The starting design was a nanobody that lay across helices, strands and loops of its target, a ribosomal protein eL8/eL30/eS12/Gadd45 domain-containing protein from Bacillales. All structures and binding outcomes described here were predicted by computer rather than measured.

Target sequence: MMKSKWTSLLGLATRAGKVISGEELVVREVRSQKAKLVILSNDASANTSKKILDKCSHYHVPVHKVPDRYTLGHAIGKDARVTIAVMDAGFAKSLITLLDES

Starting nanobody: EVQLVESGGGLVQPGGSLRLSCAASGFSFEFFAMSWVRQAPGKGLEWVAVIGFTTLYTDYVDSVKGRFTISRDNAKKSLYLQMNSLRAEDTAVYYCARVGEYRRDTGTLETDVRGQGTLVTVSS

In silico complex, binder last:
């Protein structure tokens, strides 16, 4: 699989301790406004997608969709993850730029 | 590329109304909070209104509450600002903006993309 720029940068953010994963943790950090960007897989369930999107909308946290939970999980050194939050504004801005381009 | 193109500015008398529009392209508009920000002559940028993307939760700077209404149409990738009861102090260049961060507790809004702006002049 060819490494993409956004997956590489997300890996770096993960190694820097700036990424959390899991629906409940993501929701918590969105509510506390510590999450700067939420990434959501296209294959997340309708219920998970609605919950995450409504919270991000309420707290005005940007969201990007990515193809599937395995692409997202592998980028952060895990098997599969349907959602993650980026906790650092600098990484978030750079990731948004790369995701806008992809 | 990410683009935001504003329209609808013009000259209007005090007490009048204008409706600003913004066409967005090059990103998933439906997943970002959006804002209108303005810059009055000789002044810095001031955020005016912000809107969420699914619940459409809104917030406004105190000086425009009750007079301005932010809205959006995700299907048309468009953002709007209805401005009523306009005053001379509303004279500014108005920018459509994509929100990077908004903190309700401090009233701080950061944008990561802005358009070229549309001029609104409120004058007799």
């Amino acid at each position: 699989m060819m490494k993409s720029k956004w997956t590489s940068l997300l890996g770096l953010a993960t190694r820097a301790g700036k990424v959390i994963s899991g629906e409940e943790l993501v929701v918590r950090e969105v509510r506390s406004q510590k999450a700067k960007l939420v990434i959501l897989s296209n294959d997340a369930s309708a219920n998970t997608s609605k919950k995450i999107l409504d919270k991000c909308s309420h707290y005005h946290v940007p969201v990007h969709k990515v193809p599937d939970r395995y692409t997202l999980g592998h980028a952060i050194g895990k098997d599969a993850r349907v959602t993650i939050a980026v906790m650092d504004a600098g990484f978030a801005k750079s990731l948004i730029t790369l995701l806008d381009e992809s | 590329e990410v683009q935001l193109v504003e329209s609808g500015g013009g000259l209007v008398q005090p007490g009048g109304s204008l409706r600003l529009s913004c066409a967005a392209s090059g990103f998933s508009f439906e997943f970002f909070a959006m804002s209108w920000v303005r810059q009055a002559p000789g002044k810095g940028l001031e955020w005016v209104a912000v809107i969420g993307f699914t619940t459409l939760y809104t917030d406004y700077v105190d000086s425009v509450k009750g007079r301005f209404t932010i809205s959006r149409d995700n299907a048309k990738k468009s953002l709007y600002l209805q401005m009523n009861s306009l005053r001379a102090e509303d004279t500014a260049v108005y920018y459509c903006a994509r929100v990077g961060e908004y903190r309700r507790d401090t009233g701080t809004l950061e944008t990561d993309v802005r358009g070229q702006g549309t001029l609104v002049t409120v004058s007799s």

Residues are numbered sequentially along each chain, not by an antibody scheme. In the binder's CDR1, Phe31 and Phe32 rested on the target strand around Val63 and His64. CDR2 ran along the target helix bearing Asp54, Ser57 and His58, and all three CDRs met at the target's His60, in the loop just beyond. CDR3 added salt bridges to the target's Lys36 and Asp100. Each candidate was made from the best design so far and compared with it.

The first candidate carried T55R in CDR2, where threonine had leaned on the target's Asp54 and hydrogen-bonded to its Ser57. Predicted affinity was far lower, and no reliable bound arrangement emerged. A long arginine probably could not reproduce threonine's close-range bonding, even with an acidic residue nearby.

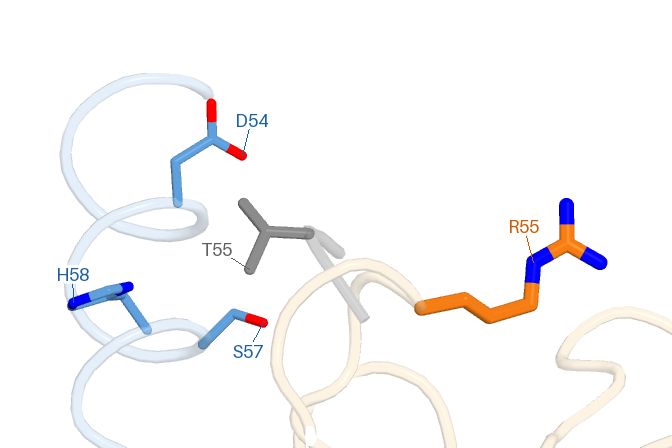
T55R laid onto the earlier pose, with the old side chain in gray, the new one in orange and target residues Asp54, Ser57 and His58 in blue. Dashes in these pictures mark polar contacts in a single prediction; a bond that most other predictions lack is treated as absent in the text.

A33N/I51Q changed two binder residues near the target's His60: Ala33 of CDR1 sat against it, while Ile51 of CDR2 only grazed it. Predicted binding was greatly reduced. The complex could not be modelled with confidence. Asparagine may have crowded the histidine, or glutamine may have unsettled CDR2, but the two effects could not be separated.

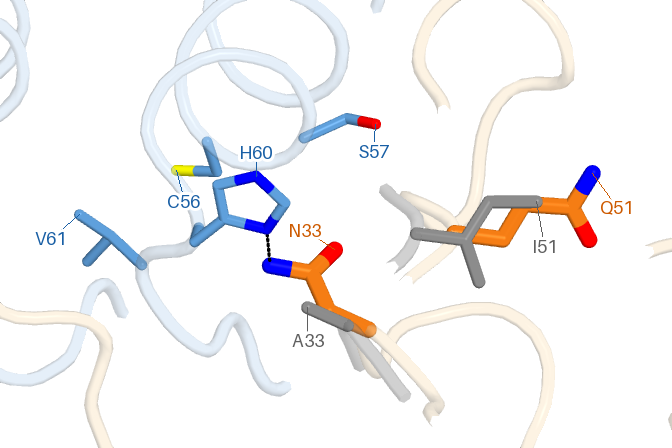
A33N/I51Q beside target residues Cys56, Ser57, His60 and Val61.

In T54I, isoleucine replaced a CDR2 threonine that hydrogen-bonded to Asp54 and Ser57 on the target helix. This candidate had lower predicted affinity, and its placement was uncertain. Isoleucine is branched like threonine but larger and wholly nonpolar, which plausibly suited this polar patch less well.

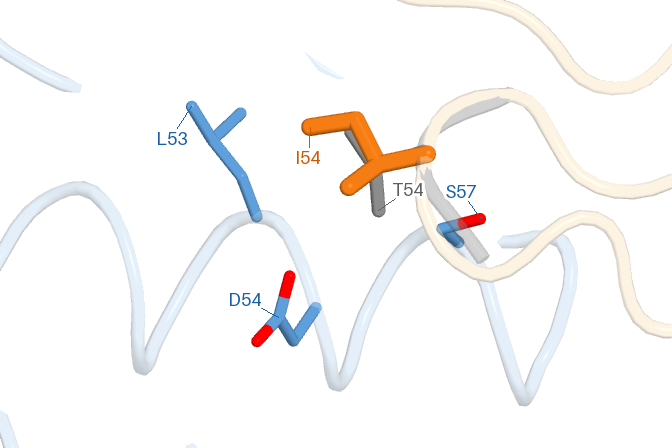
T54I with the target's Leu53, Asp54 and Ser57.

A33S/G52A paired a swap in CDR1 with one in CDR2. The binder's Ala33 had rested against the target's His60, and Gly52 had made a backbone hydrogen bond to the same residue. Predicted binding was greatly improved, and both swaps were carried forward. Ser33 kept the contact with His60 and added a hydrogen bond, while Ala52 settled against the target's Ser57. The bond from position 52 to His60 disappeared, as did a contact between the binder's Val50 and that histidine. A hydroxyl and a methyl may have been just enough to fill a close-fitting interface, though neither could be credited alone.

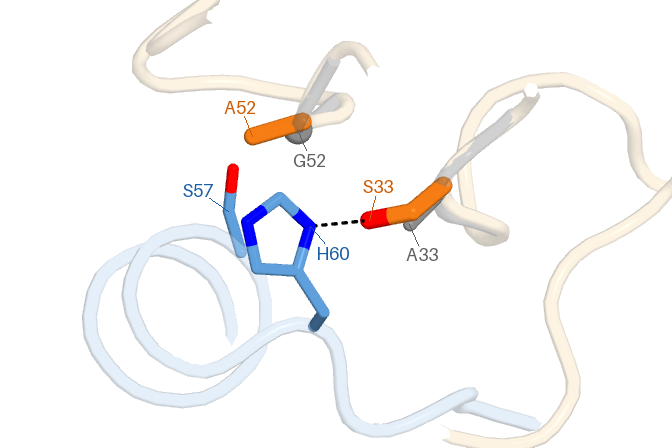
A33S/G52A next to target residues Ser57 and His60.

T55N/R104N placed asparagine at two binder positions facing the target helix. Thr55 had hydrogen-bonded to the target's Ser57, and Arg104 of CDR3 to the backbone of its His58. The result was a much lower predicted affinity, with no dependable model of the contacts. Asparagine can form hydrogen bonds too, so its shape or reach may have been at fault at either site.

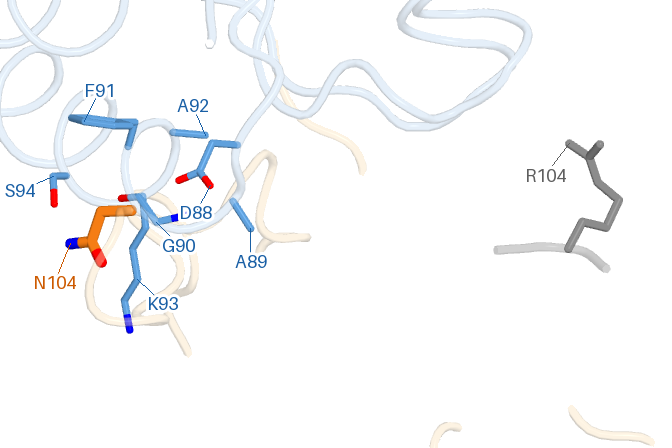
R104N laid onto the earlier pose, with target residues Asp88 through Ser94 drawn.

F53H altered the CDR2 phenylalanine that lay between helix and strand, touching the target's Cys56, Ser57 and Val63 and making a backbone hydrogen bond to Ser57. Predicted binding was sharply reduced. The nanobody found no well-defined position, perhaps because a smaller, more polar ring was a poor partner for cysteine and valine.

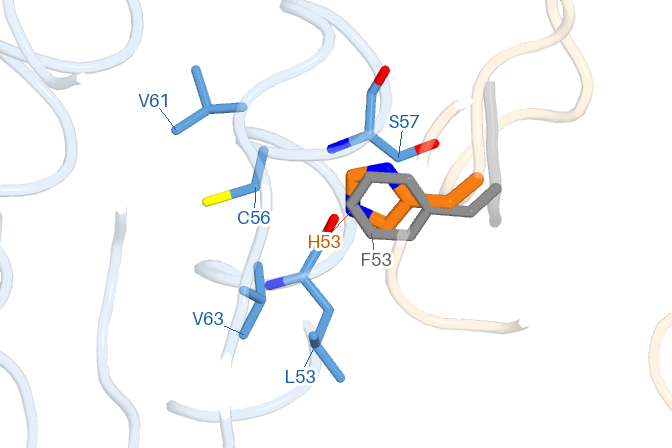
F53H superimposed on the earlier pose, near the target's Cys56, Ser57 and Val63.

F53G removed that same side chain from its seat on the target's Cys56, Ser57 and Val63. Predicted affinity was far lower, and the binding geometry remained unresolved. Glycine would be expected to leave a gap where the ring had been and to make the loop more flexible.

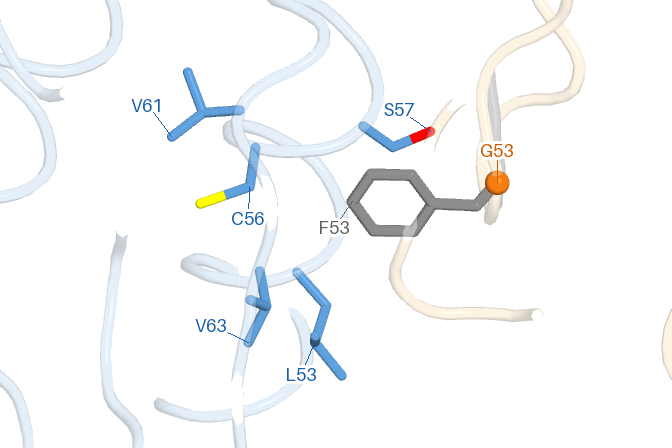
F53G laid onto the earlier pose, with the target's Leu53, Cys56, Ser57, Val61 and Val63.

The swap A52S added a hydroxyl to the CDR2 alanine that pressed against the target's Ser57. It greatly reduced predicted binding and left no trustworthy contacts to inspect. Since both glycine and alanine had been accommodated here, the site may have been too tight for the extra oxygen, or may have buried it without a partner.

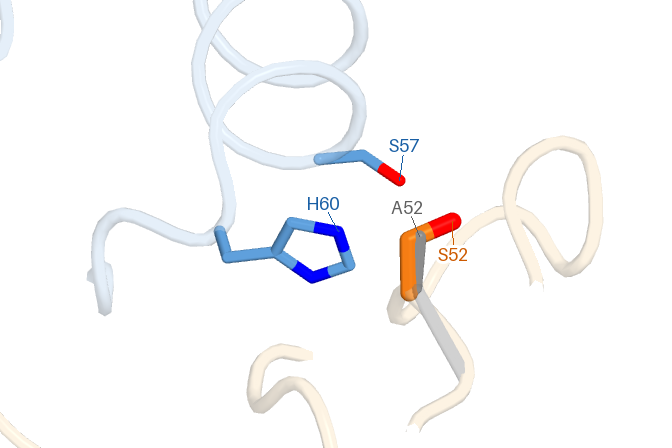
A52S overlaid on the earlier pose beside the target's Ser57 and His60.

F32Q/F53W exchanged two of the binder's aromatic residues. Phe32 had covered the target's Pro62, His64 and Ile96, and Phe53 its Cys56, Ser57 and Val63. Predicted affinity was much lower, with no convincing placement on the target. Glutamine probably gave up nonpolar contact and tryptophan may have been too large, and either could have accounted for the loss.

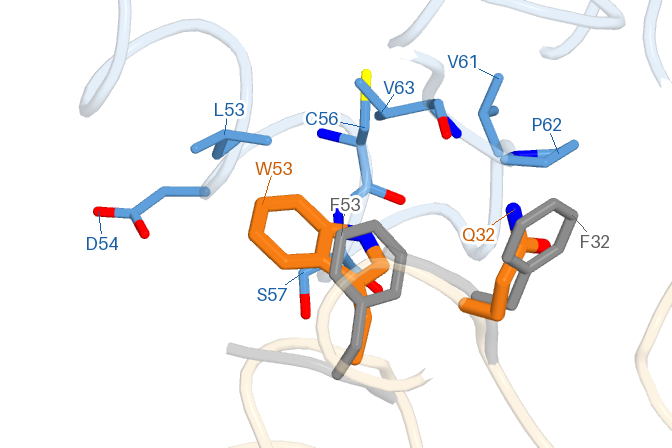
F32Q/F53W laid onto the earlier pose, with target residues including Cys56, Ser57, Pro62 and Val63.

Y57E put an acidic side chain in CDR2, where tyrosine only brushed the target's His60 in the best design so far. Predicted affinity was far higher, and the swap was kept. Glu57 lay against the target's His58 and hydrogen-bonded to it. Nearby, the binder's Thr55 gained contact with the target's Ser57, while Thr54 lost its side-chain hydrogen bonds to the target's Asp54 and Ser57. A carboxylate is a good acceptor for a histidine NH, and the gain likely came from replacing an underused ring with that specific pairing.

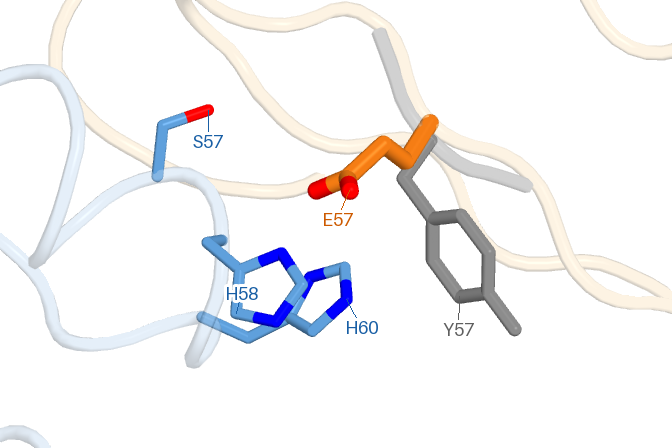
Y57E with target residues Ser57, His58 and His60.

In CDR3, R98F/E101Q neutralized two charged residues: Arg98 had formed a salt bridge with the target's Asp100, and Glu101 with its Lys36. Predicted binding was strongly reduced, and the modelled complex was unreliable. Neither replacement could form an ion pair, a likely cause, although this candidate did not show which loss mattered more.

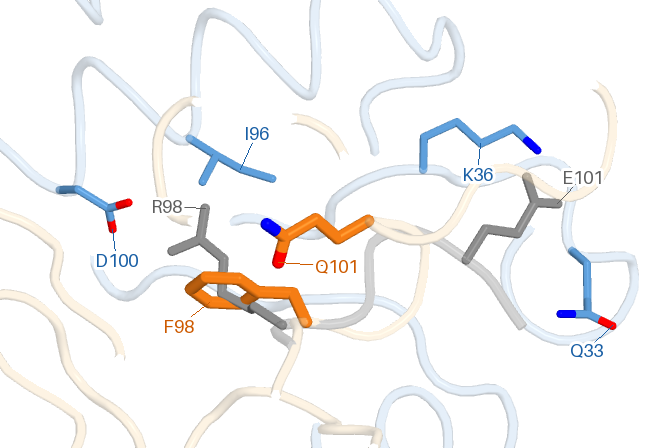
R98F/E101Q placed on the earlier pose, with the target's Gln33, Lys36, Ile96 and Asp100.

F27Y/L56E made two binder residues more polar. Phe27 in CDR1 had only skimmed the target's Asp100, as Leu56 in CDR2 had its Ser57. Predicted binding was essentially unchanged, and neither swap was retained. Tyr27 and Glu56 stayed just as marginal, which suggested that these side chains contributed little to recognition.

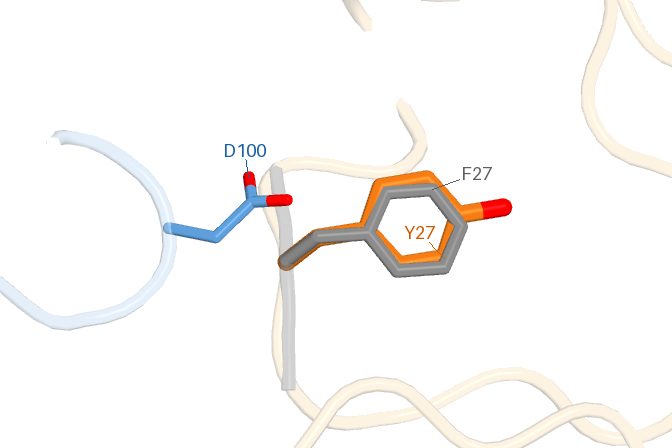
F27Y near the target's Asp100.

F53Y added a hydroxyl to the tip of the binder's ring that rested on the target's Cys56, Ser57 and Val63. Predicted affinity was far lower. Tyr53 held no consistent contact with the target. Together with the histidine and glycine candidates, this pointed to a site that needed a nonpolar ring and had little room for a polar addition.

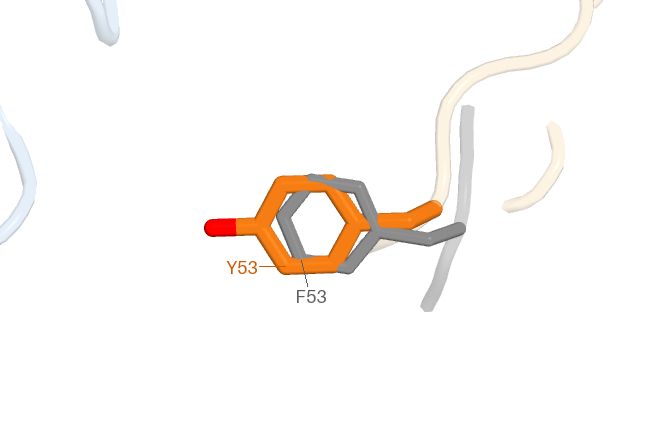
F53Y with the old binder laid onto the new pose and no target residue close enough to be drawn.

G100L gave a side chain to a CDR3 glycine that had made only glancing contact with the target's His60 and Pro62. Predicted binding was improved, and this candidate became the best design so far. Leu100 lay against the target's Lys93, which also gained a salt bridge from the binder's Glu110. In CDR2, Thr54 recovered its hydrogen bonds to the target's Asp54 and Ser57. Leucine probably covered the hydrocarbon stem of the lysine and may have helped position its charged tip.

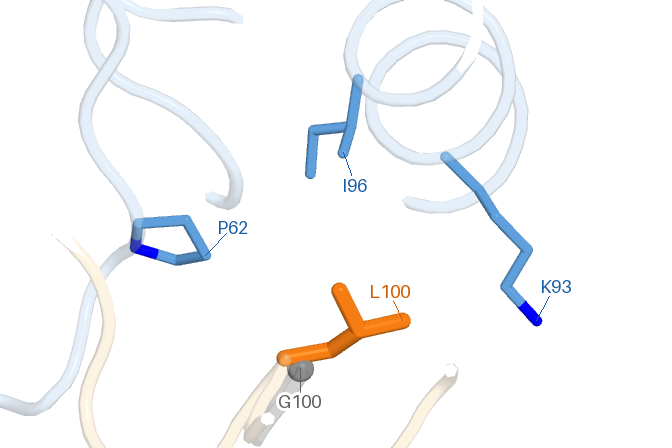
G100L among target residues Pro62, Lys93 and Ile96.

G26K introduced a positive charge in CDR1, at a glycine just within reach of the target's Asp100. Predicted affinity stayed about the same, so the glycine remained. Lys26 hardly engaged the aspartate and formed no salt bridge; merely being near an opposite charge was apparently not enough.

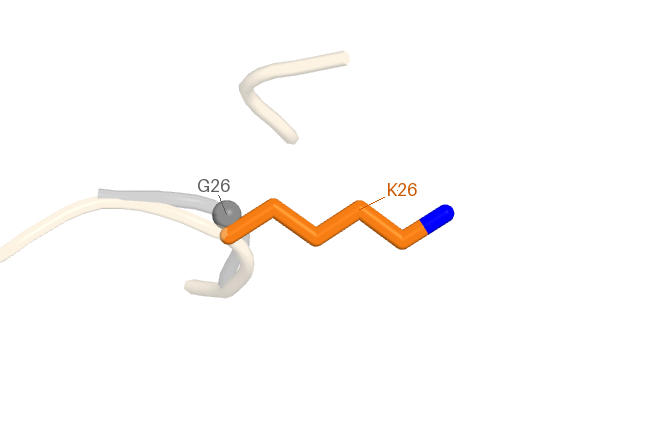
G26K, with no target residue near enough to be drawn.

With G26P, the same glycine on the fringe of the target's Asp100 became a rigid proline. There was no real change in predicted binding, and the swap was set aside. Pro26 touched the aspartate just as faintly, suggesting that the interface did not depend on flexibility here.

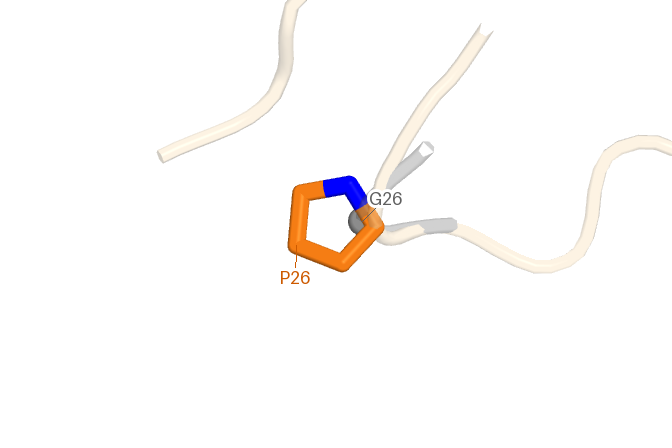
G26P, with no target residue within drawing range.

F27L traded the neighboring CDR1 ring, itself in slight contact with the target's Asp100, for an aliphatic side chain. The candidate roughly matched the best design so far in predicted affinity and was not carried forward. Leu27 made no lasting contact, although the binder's Ser28 gained a backbone hydrogen bond to Asp100. That added bond brought no evident benefit, for reasons the contacts did not reveal.

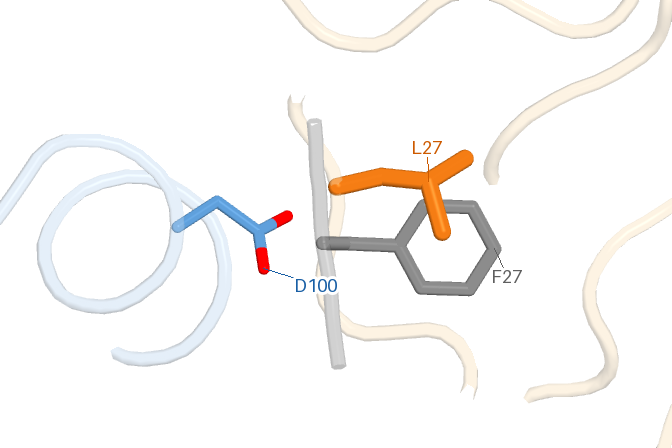
F27L beside the target's Asp100.

R98H changed the CDR3 arginine that formed a salt bridge with the target's Asp100. Predicted binding was greatly reduced. His98 had no stable partner, and other contacts went too: the binder's Val2 left the target's Asp100, Phe32 left its His64, and Thr54 lost the hydrogen bond to its Asp54. Histidine is shorter and mostly uncharged, and the spread of these losses suggested that the arginine had helped hold the whole nanobody in place.

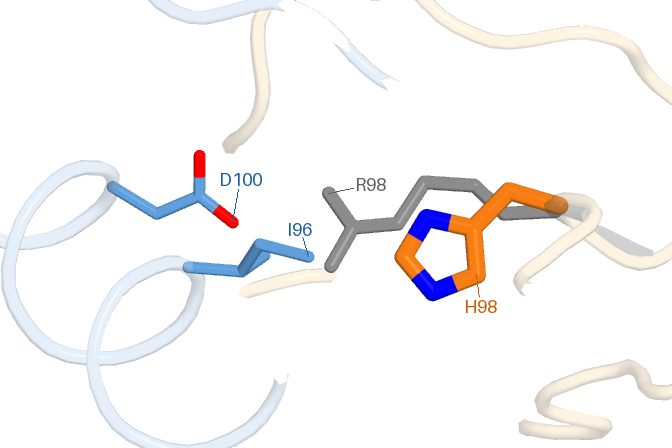
R98H with target residues Ile96 and Asp100.

F31D put aspartate in place of the CDR1 phenylalanine that lay on the target's Leu53, Val63 and Lys65 and shared a backbone-to-backbone hydrogen bond with Val63. Predicted affinity was much lower, and no secure binding mode appeared. A small charged group was probably a poor substitute against leucine and valine, whatever attraction the lysine offered.

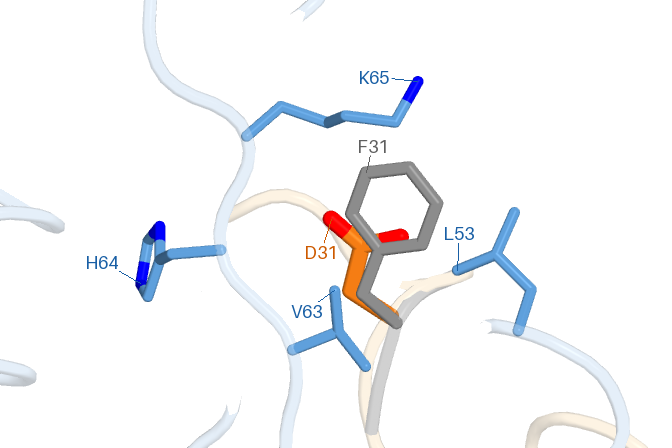
F31D laid onto the earlier pose, with the target's Leu53, Val63, His64 and Lys65.

The best design overall carried A33S/G52A/Y57E/G100L. Its predicted affinity was far higher than that of the start, and its interface was modelled with confidence.

Final nanobody: EVQLVESGGGLVQPGGSLRLSCAASGFSFEFFSMSWVRQAPGKGLEWVAVIAFTTLETDYVDSVKGRFTISRDNAKKSLYLQMNSLRAEDTAVYYCARVLEYRRDTGTLETDVRGQGTLVTVSS

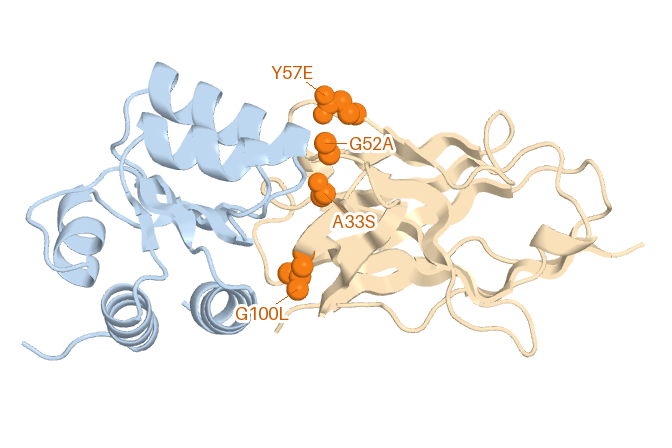
The whole final complex, with the target in pale blue, the binder in pale orange and the side chains that differ from the start as orange spheres.

The predictions favored a binder with phenylalanines at positions 31, 32 and 53, covering the target surface around Leu53, Cys56, Pro62, Val63 and Ile96. Position 53 accepted none of the replacements tried, while Phe32 was changed only in a pair. Against the target's Asp54, Ser57 and His60, they favored compact side chains: Ser33 together with Ala52, and threonines at 54 and 55. Around this center, the preferred binder offered Glu57 to the target's His58, Leu100 and Glu110 to its Lys93, and Arg98 to its Asp100. The binder's Glu101 also paired with the target's Lys36, though it was never tested alone.

By the same predictions, the changes to avoid were polar replacements for the central rings, anything larger than alanine at position 52, bulkier residues in place of the two threonines, and loss of the arginine at 98. Binder positions 26, 27 and 56 lay at the margin, where the swaps tried left predicted binding about the same.